# Editing a minibinder against a response regulatory domain

The target is a response regulatory domain-containing protein from unclassified Elusimicrobiota.

Target sequence: MALIMIAEDDEHLTRILKDFLRSRGHQVFSVADGVNASIRAQEWKPQLIIMDIMMPGAYGTSAFRSMEAAGVTRTTPVIFLTALPREKAAQIVPATATTRLLLKPLSLQDLAAVMAELLPESDPASGAGER

Starting binder: EEKTEEERDEEYLDYLRKKKARAAFVLGEAEERGGMSPEDIEALKSYLRRIEEALEELERRKEARQ

Here is the predicted structure of the unmutated complex.
């Protein structure tokens, strides 16, 4: 159960992702515009961000860099999606404990596995069963 | 909630088939007319190969779900 932001301008992929994530009990919202992505992330504070690596942000910088500068990504995991070759994408994406890179076309099974790594027993009640 | 996992997989298969067709069209145009670097052509070919692999995987899961 997490609040997830999707930052992707491909409306068909966004719908597929929303359906998938909602079927697993998550709350999901999307942004097709990298400038709005930073604003919405600060406003709603998603627990996970799934975003296109090439989404432009404010002032000629990437959407990720805009969110990073605003402090959003300090504690929020990010899964990057890209059609770029892995070697090129790795030059853009920081290698951190809370950042993951998935190549398009996306395997929904791989997405679920990566999400489990980034959204572990993230609440204090995890591992305790009931509250 | 209204869609089953099978229905979602079918929609994703359809999506990937469309992405494949578009990428193949772009590649064909680049090879015919030029104007795309050899590195970009290889990247596009790699993307097409990944789409093919993803389609095969989803088809396999569809068959296993029966």
């Amino acid at each position: 159960m997490a609040l997830i932001m999707i930052a992707e301008d491909d409306e068909h992929l966004t719908r597929i992702l929303k359906d998938f994530l909602r079927s697993r009990g998550h709350q999901v919202f999307s942004v097709a515009d990298g400038v709005n992505a930073s604003i919405r992330a600060q406003e709603w504070k998603p627990q996970l961000i799934i975003m296109d690596i090439m989404m432009p942000g404010a002032y000629g910088t990437s959407a990720f860099r805009s969110m990073e500068a605003a402090g959003v990504t300090r504690t929020t995991p990010v899964i990057f999606l890209t059609a770029l070759p892995r070697e090129k994408a790795a030059q853009i994406v920081p290698a951190t404990a809370t950042t993951r890179l998935l190549l398009k076309p996306l395997s929904l099974q791989d997405l679920a596995a990566v999400m489990a790594e980034l959204l572990p027993e993230s609440d204090p009640a995890s591992g305790a069963g009931e509250r | 909630e209204e869609k089953t996992e099978e229905e979602r997989d079918e929609e994703y298969l359809d999506y990937l088939r469309k992405k494949k067709a578009r990428a193949a069209f772009v590649l064909g145009e680049a090879e015919e007319r030029g104007g795309m670097s050899p590195e970009d052509i290889e990247a596009l070919k790699s993307y097409l190969r990944r789409i093919e692999e993803a389609l095969e995987e989803l088809e396999r899961r569809k068959e296993a779900r029966q």

All structures and binding outcomes here are computed predictions, not measurements.

## Mutant 1: Y12W and L16V

In the binder's first helix, Y12 rests against target I16 and L108 and hydrogen-bonds to the target's L106 backbone, while binder L16 touches target P105. When Y12W and L16V are modeled, the complex is greatly destabilized, and the starting design is retained. No reliable binding arrangement emerges. The bulky indole may fit poorly, or valine may fall short of P105.

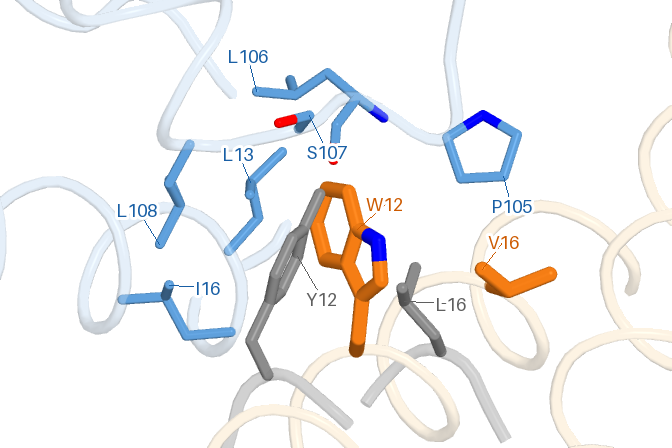
Y12W and L16V near target I16, P105, L106 and L108, with old side chains gray, new ones orange and target residues blue. Only one of the repeated predictions is pictured each time, with dashes for its possible hydrogen bonds; the text goes by what most predictions agree on, which may be fewer bonds.

## Mutant 2: A43N

Binder A43, in the second helix, lies against target P85. With A43N, the binder likely ranks above the starting design, and it becomes the best design so far. Asparagine keeps the P85 contact, while binder D40 loses its salt bridge to target K88. These contacts do not explain the gain.

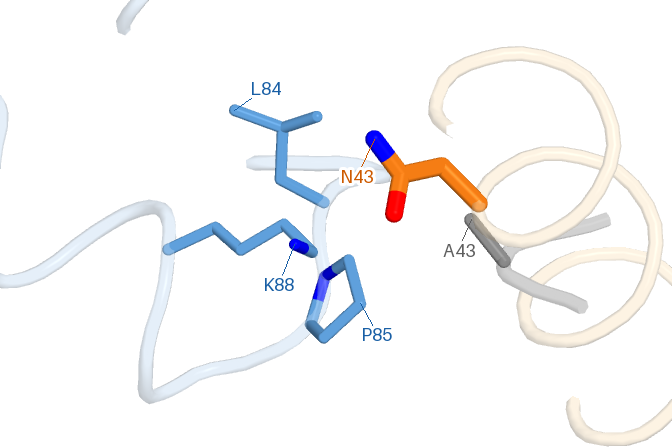
A43N beside target L84, P85 and K88.

## Mutant 3: D14G

Binder D14, in the first helix, only grazes target H12. With D14G, affinity is predicted to stay about the same, and the edit is not kept. Glycine makes no lasting contact, though binder E11 gains a hydrogen bond to H12. The aspartate appears dispensable.

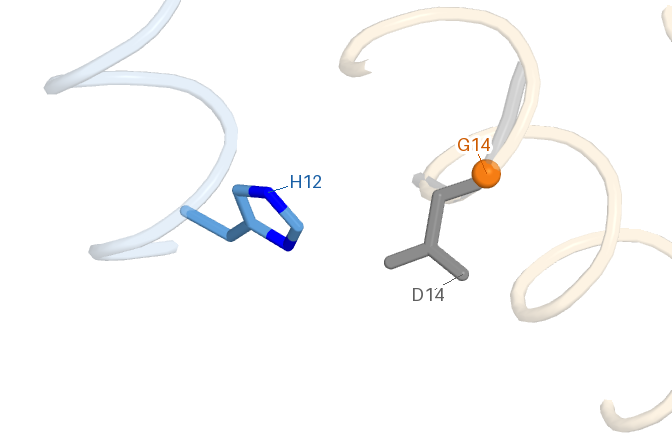
D14G beside target H12.

## Mutant 4: Y15H, E39K and A54R

In the first helix, binder Y15 hydrogen-bonds to target D10 and nestles against D10, H12, L13 and I16. In the second, binder E39 forms a salt bridge with target K88, and binder A54 touches target P105. This mutant is predicted to bind far less favorably than the best design so far and is dropped.

Its placement on the target is uncertain. Histidine may cover less surface, lysine may repel K88, and arginine may crowd P105, but their effects cannot be separated.

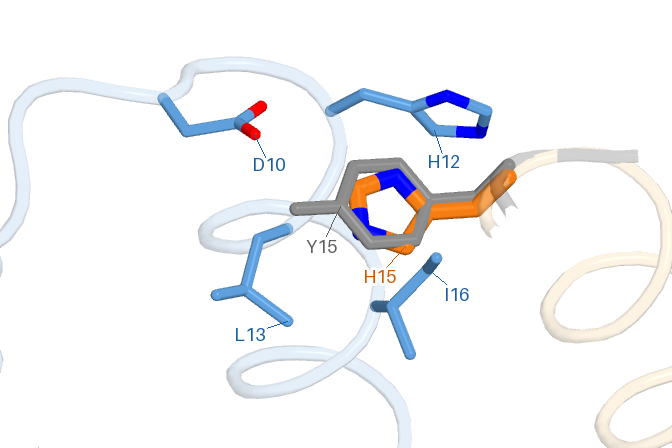
Y15H among target D10, H12, L13 and I16.

## Mutant 5: K3R, E11R and Y15S

Binder K3, in the N-terminal loop, forms a salt bridge with target D19. Binder E11, in the first helix, forms another with target R15, touches I16 and lies near the like-charged D19. Binder Y15 spans target D10, H12, L13 and I16. Modeling the three edits greatly destabilizes the complex, so none is kept.

No dependable pose is found. Serine's lack of an aromatic ring is a plausible cause, as is the charge reversal beside target R15.

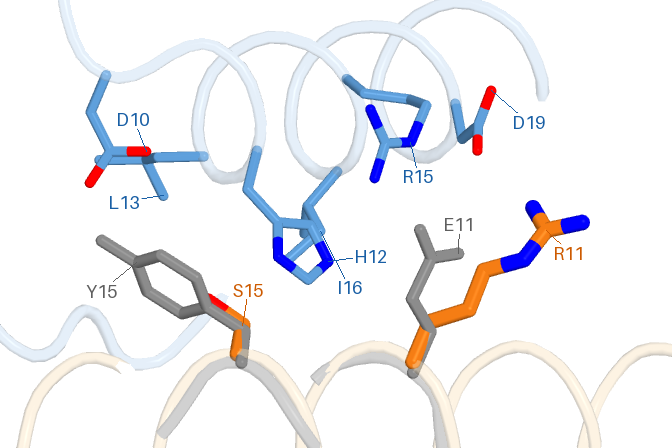
Y15S and E11R, overlaid on the earlier pose, near target D10, H12, R15, I16 and D19.

## Mutant 6: E11M

Binder E11 pairs with target R15 and sits close to target I16 and D19. With E11M alone, the binder likely ranks below the best design so far, which stands. Methionine still touches I16, and binder R8 gains a hydrogen bond to target S23. In this background, losing the salt bridge seems to outweigh any relief from repulsion by D19.

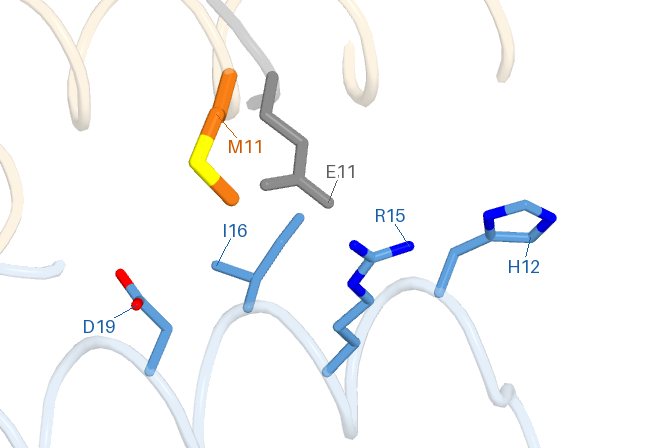
E11M near target H12, R15, I16 and D19.

## Mutant 7: R8L and Y12M

In the first helix, binder R8 leans on target D19, while binder Y12 touches target I16 and hydrogen-bonds to the L106 backbone. With R8L and Y12M, affinity is expected to increase greatly, and both edits are carried forward.

Binder L8 reaches target F20 as well as D19, and binder M12 contacts target I16 and L108 without the hydrogen bond. Nonpolar side chains appear to suit this hydrophobic patch, although neither edit can be credited alone.

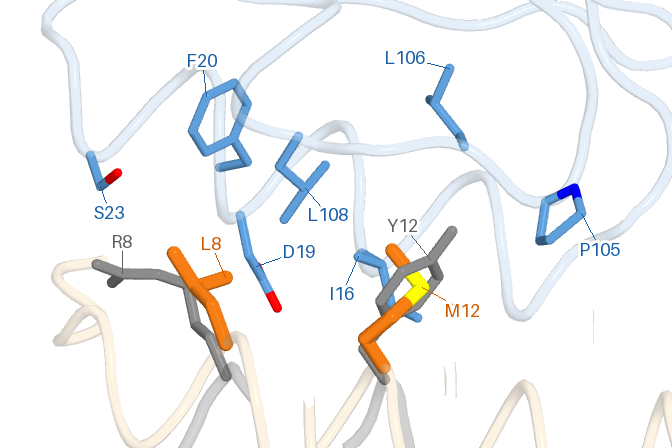
R8L and Y12M near target I16, D19, F20, L106 and L108.

## Mutant 8: Y47E

Binder Y47, in the second helix, lies across target A83, K104 and P105. The Y47E mutant is computed to bind less favorably than the best design so far and is set aside. Glutamate only brushes A83, though binder N43 gains a hydrogen bond to target K88. The ring's broad surface is probably worth more than a negative charge near target K104.

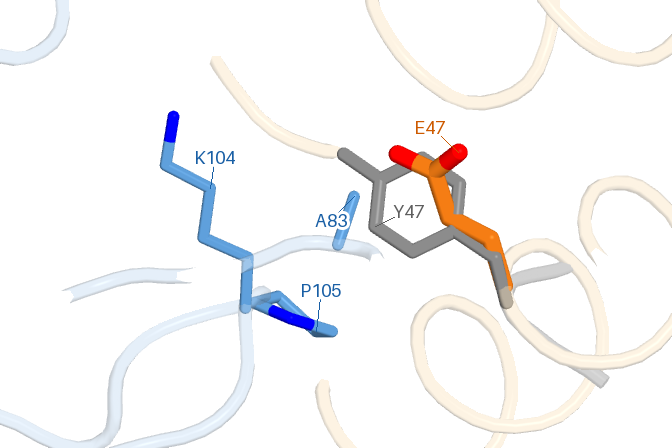
Y47E beside target A83, K104 and P105.

## Mutant 9: K19N

Binder K19, in the first helix, forms a salt bridge with target D10. When K19N is modeled, the complex is destabilized, so lysine stays. Asparagine has no persistent target contact, presumably because it lacks both the reach and the charge to pair with D10.

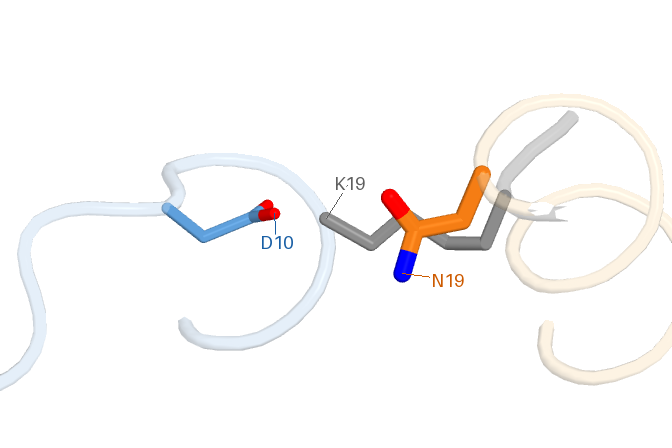
K19N near target D10.

## Mutant 10: Y47H and R50I

Binder Y47 covers target A83, K104 and P105. One helical turn away, binder R50 hydrogen-bonds to the backbone of target A83 and K104 and presses against L103 and P105. With Y47H and R50I, the binder likely ranks far below the best design so far, and both are discarded.

The mutant cannot be placed with confidence. Isoleucine's side chain cannot form arginine's hydrogen bonds, and histidine's smaller ring may add to the loss.

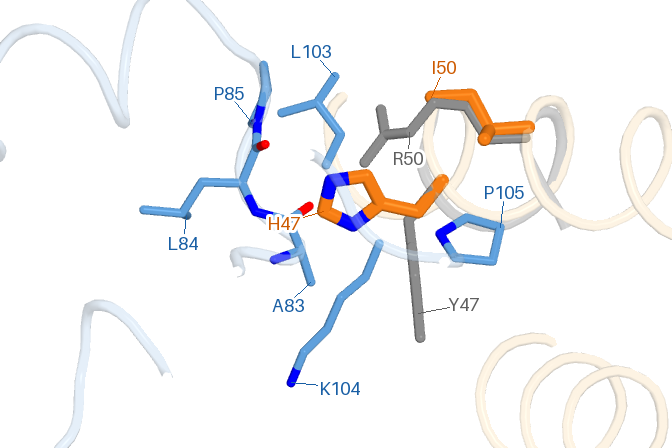
R50I and Y47H, overlaid on the earlier pose, near target A83, L103, K104 and P105.

## Mutant 11: E1F and M12L

Binder E1, at the N-terminus, has no regular partner, while binder M12 contacts target I16 and L108. With E1F and M12L, affinity is predicted to decrease, and neither is kept. Phenylalanine stays unengaged, and leucine touches the same residues as methionine, so the contacts offer no clear explanation. Flexible methionine may fit better than branched leucine, but E1F could also contribute.

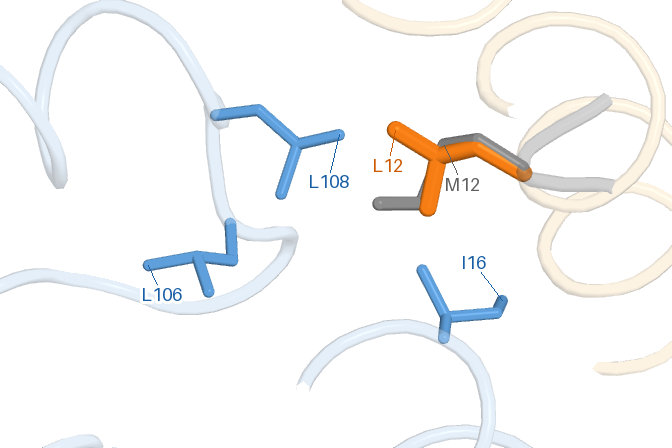
M12L beside target I16, L106 and L108.

## Mutant 12: E2L, E11M and R22K

Binder E2, in the loop, and R22, in the first helix, make no sustained target contact. Binder E11 now touches target I16 and lies near D19, with no salt bridge to R15. This mutant is predicted to bind more favorably than the best design so far and replaces it.

Binder M11 keeps the I16 contact, binder L2 grazes target R22 and S23, and binder K22 remains free. Binder K3 loses its salt bridge to target D19. Unlike in mutant 6, E11M has no R15 pairing to sacrifice, so removing its charge near D19 may now help. The other two edits could also account for the gain.

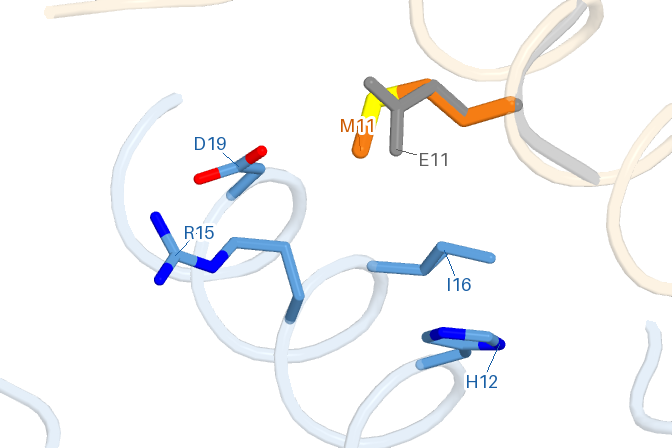
E11M alongside target H12, R15, I16 and D19.

## Mutant 13: L27I

Binder L27, in the first helix, does not engage the target. When L27I is modeled, the complex is essentially unaffected, and leucine is retained. Isoleucine is equally unengaged, although binder M11 picks up a contact with target R15. The result fits a conservative edit away from the interface.

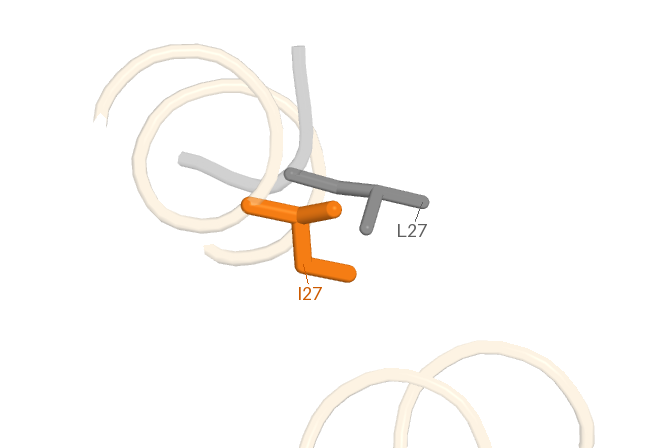
L27I, with no target residue near enough to draw.

## Mutant 14: Y15H, L16D and A23V

Binder Y15 contacts target D10, H12, L13 and I16, and binder L16 touches target P105. Binder A23, further along the same helix, has no stable partner. With these edits, the binder likely ranks far below the best design so far, which is unchanged.

Histidine keeps the hydrogen bond to D10 but no longer packs against it. Aspartate scarcely reaches P105, and binder R50 also loses its contact there. A charge beside the nonpolar proline and a smaller ring at position 15 are both plausible causes.

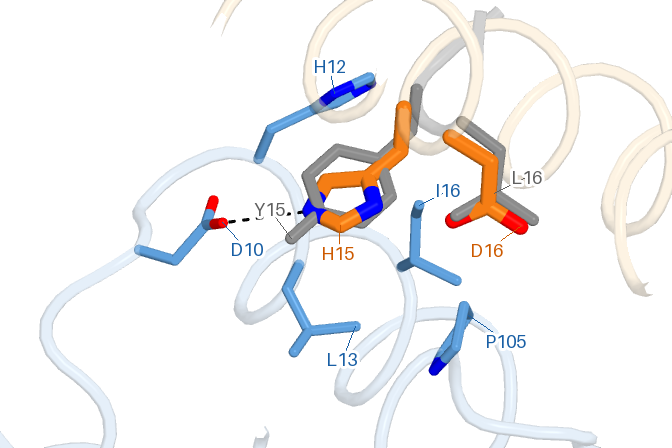
Y15H and L16D near target D10, H12, L13, I16 and P105.

## Mutant 15: A24E, S46E and K62Q

Binder A24, in the first helix, and S46 and K62, in the second, make no consistent target contact. With all three edited, affinity is expected to hold level, and the edits are not carried forward. The new side chains also find no partner, which suggests that these positions tolerate polar substitutions.

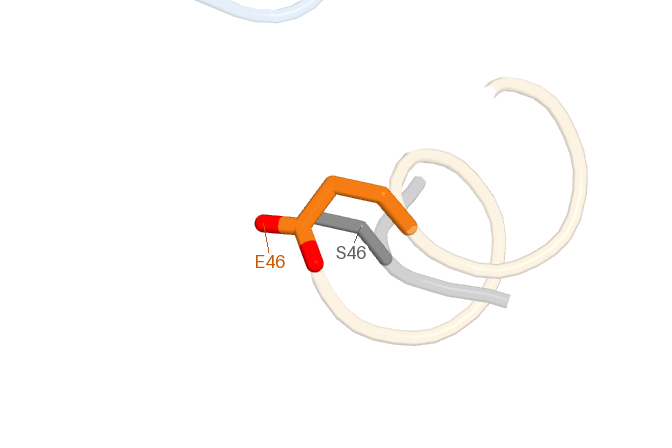
S46E, with no target residue close enough to show.

## Mutant 16: L16I, R50K and R61M

Binder L16 touches target P105, and binder R50 hydrogen-bonds to the target backbone at A83 and K104 while contacting L103 and P105. Binder R61, late in the second helix, brushes target Q109. This mutant is computed to bind far less favorably than the best design so far and is rejected.

Isoleucine and methionine preserve their predecessors' contacts, but lysine loses the hydrogen bonds and only skims P105. R50K is therefore the likeliest cause, though it is not tested alone. The site seems to need arginine's branched hydrogen-bonding group more than positive charge as such.

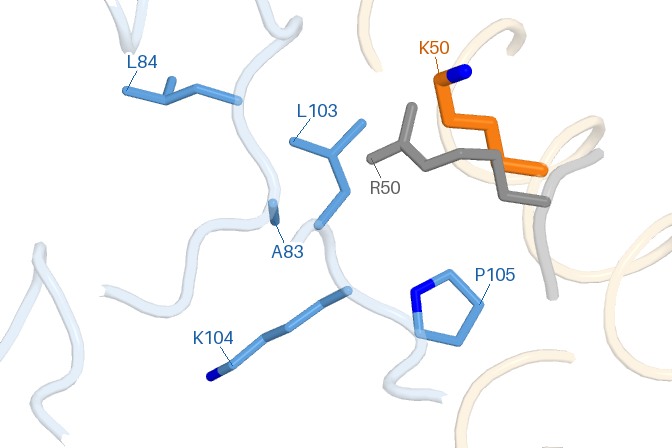
R50K near target A83, L84, L103, K104 and P105.

## Mutant 17: E5Q, Y15I and R61K

Binder E5, early in the first helix, and R61 both graze target Q109. Binder Y15 hydrogen-bonds to target D10 and covers H12, L13 and I16. Modeling these edits greatly destabilizes the complex, and none is kept. No trustworthy pose results. Loss of the tyrosine ring and hydroxyl is the most plausible cause, since the other edits are mild and peripheral.

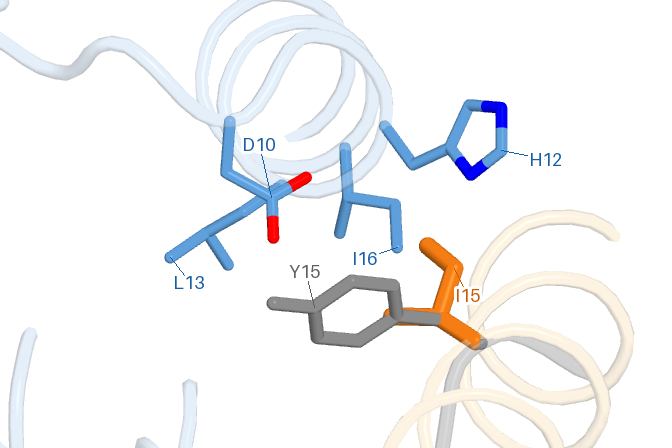
Y15I, overlaid on the earlier pose, among target D10, H12, L13 and I16.

## Mutant 18: L8F

Binder L8 rests against target D19 and F20. With L8F, the binder likely ranks below the best design so far, so leucine stays. Phenylalanine keeps these contacts and reaches target L108, but binder M12 loses its own contact with L108. The larger ring may displace its neighbor from a better fit.

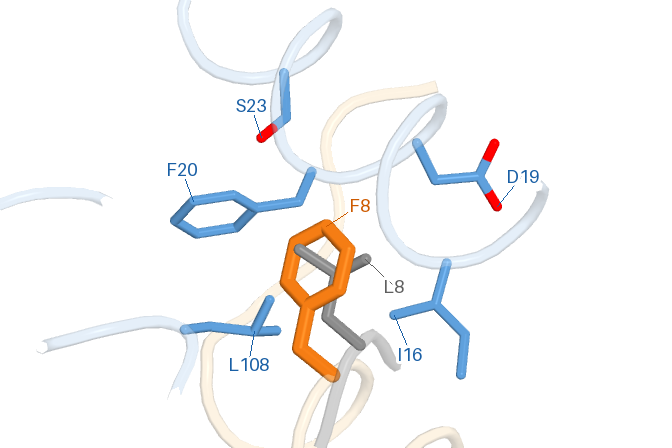
L8F near target I16, D19, F20, S23 and L108.

## What the predictions favor

The best design overall is mutant 12, which carries E2L, R8L, E11M, Y12M, R22K and A43N. It is predicted to bind far better than the starting design, through a confidently modeled interface.

Final binder: ELKTEEELDEMMLDYLRKKKAKAAFVLGEAEERGGMSPEDIENLKSYLRRIEEALEELERRKEARQ

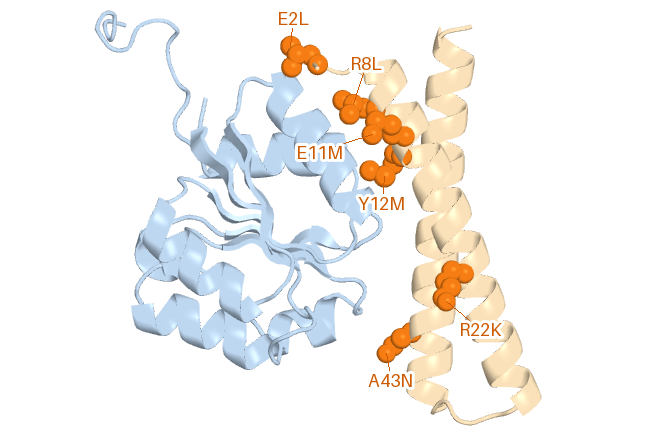
The final complex, with the target pale blue, the binder pale orange and side chains that differ from the start as orange spheres.

On the binder's first helix, the predictions favor moderately sized nonpolar side chains, L8 and M12, against target I16, F20 and L108. Target D10 is best served by a hydrogen bond from binder Y15, whose ring also covers target H12, L13 and I16, and by a salt bridge from binder K19. The preference at binder position 11 appears to depend on context, with glutamate favored over methionine when it pairs with target R15.

On the second helix, they favor an aromatic Y47 and an R50 that hydrogen-bonds to the target backbone. Together with binder L16, I51 and A54, these surround target P105. Binder N43 is preferred to alanine beside target P85, for reasons that remain unclear.

The predictions argue against phenylalanine at binder position 8, a short neutral residue at 19 and glutamate at 47. Every mutant that replaces binder Y15, L16 or R50 fares far worse, although each also carries other edits. Edits confined to binder positions 14, 24, 27, 46 and 62 make little predicted difference.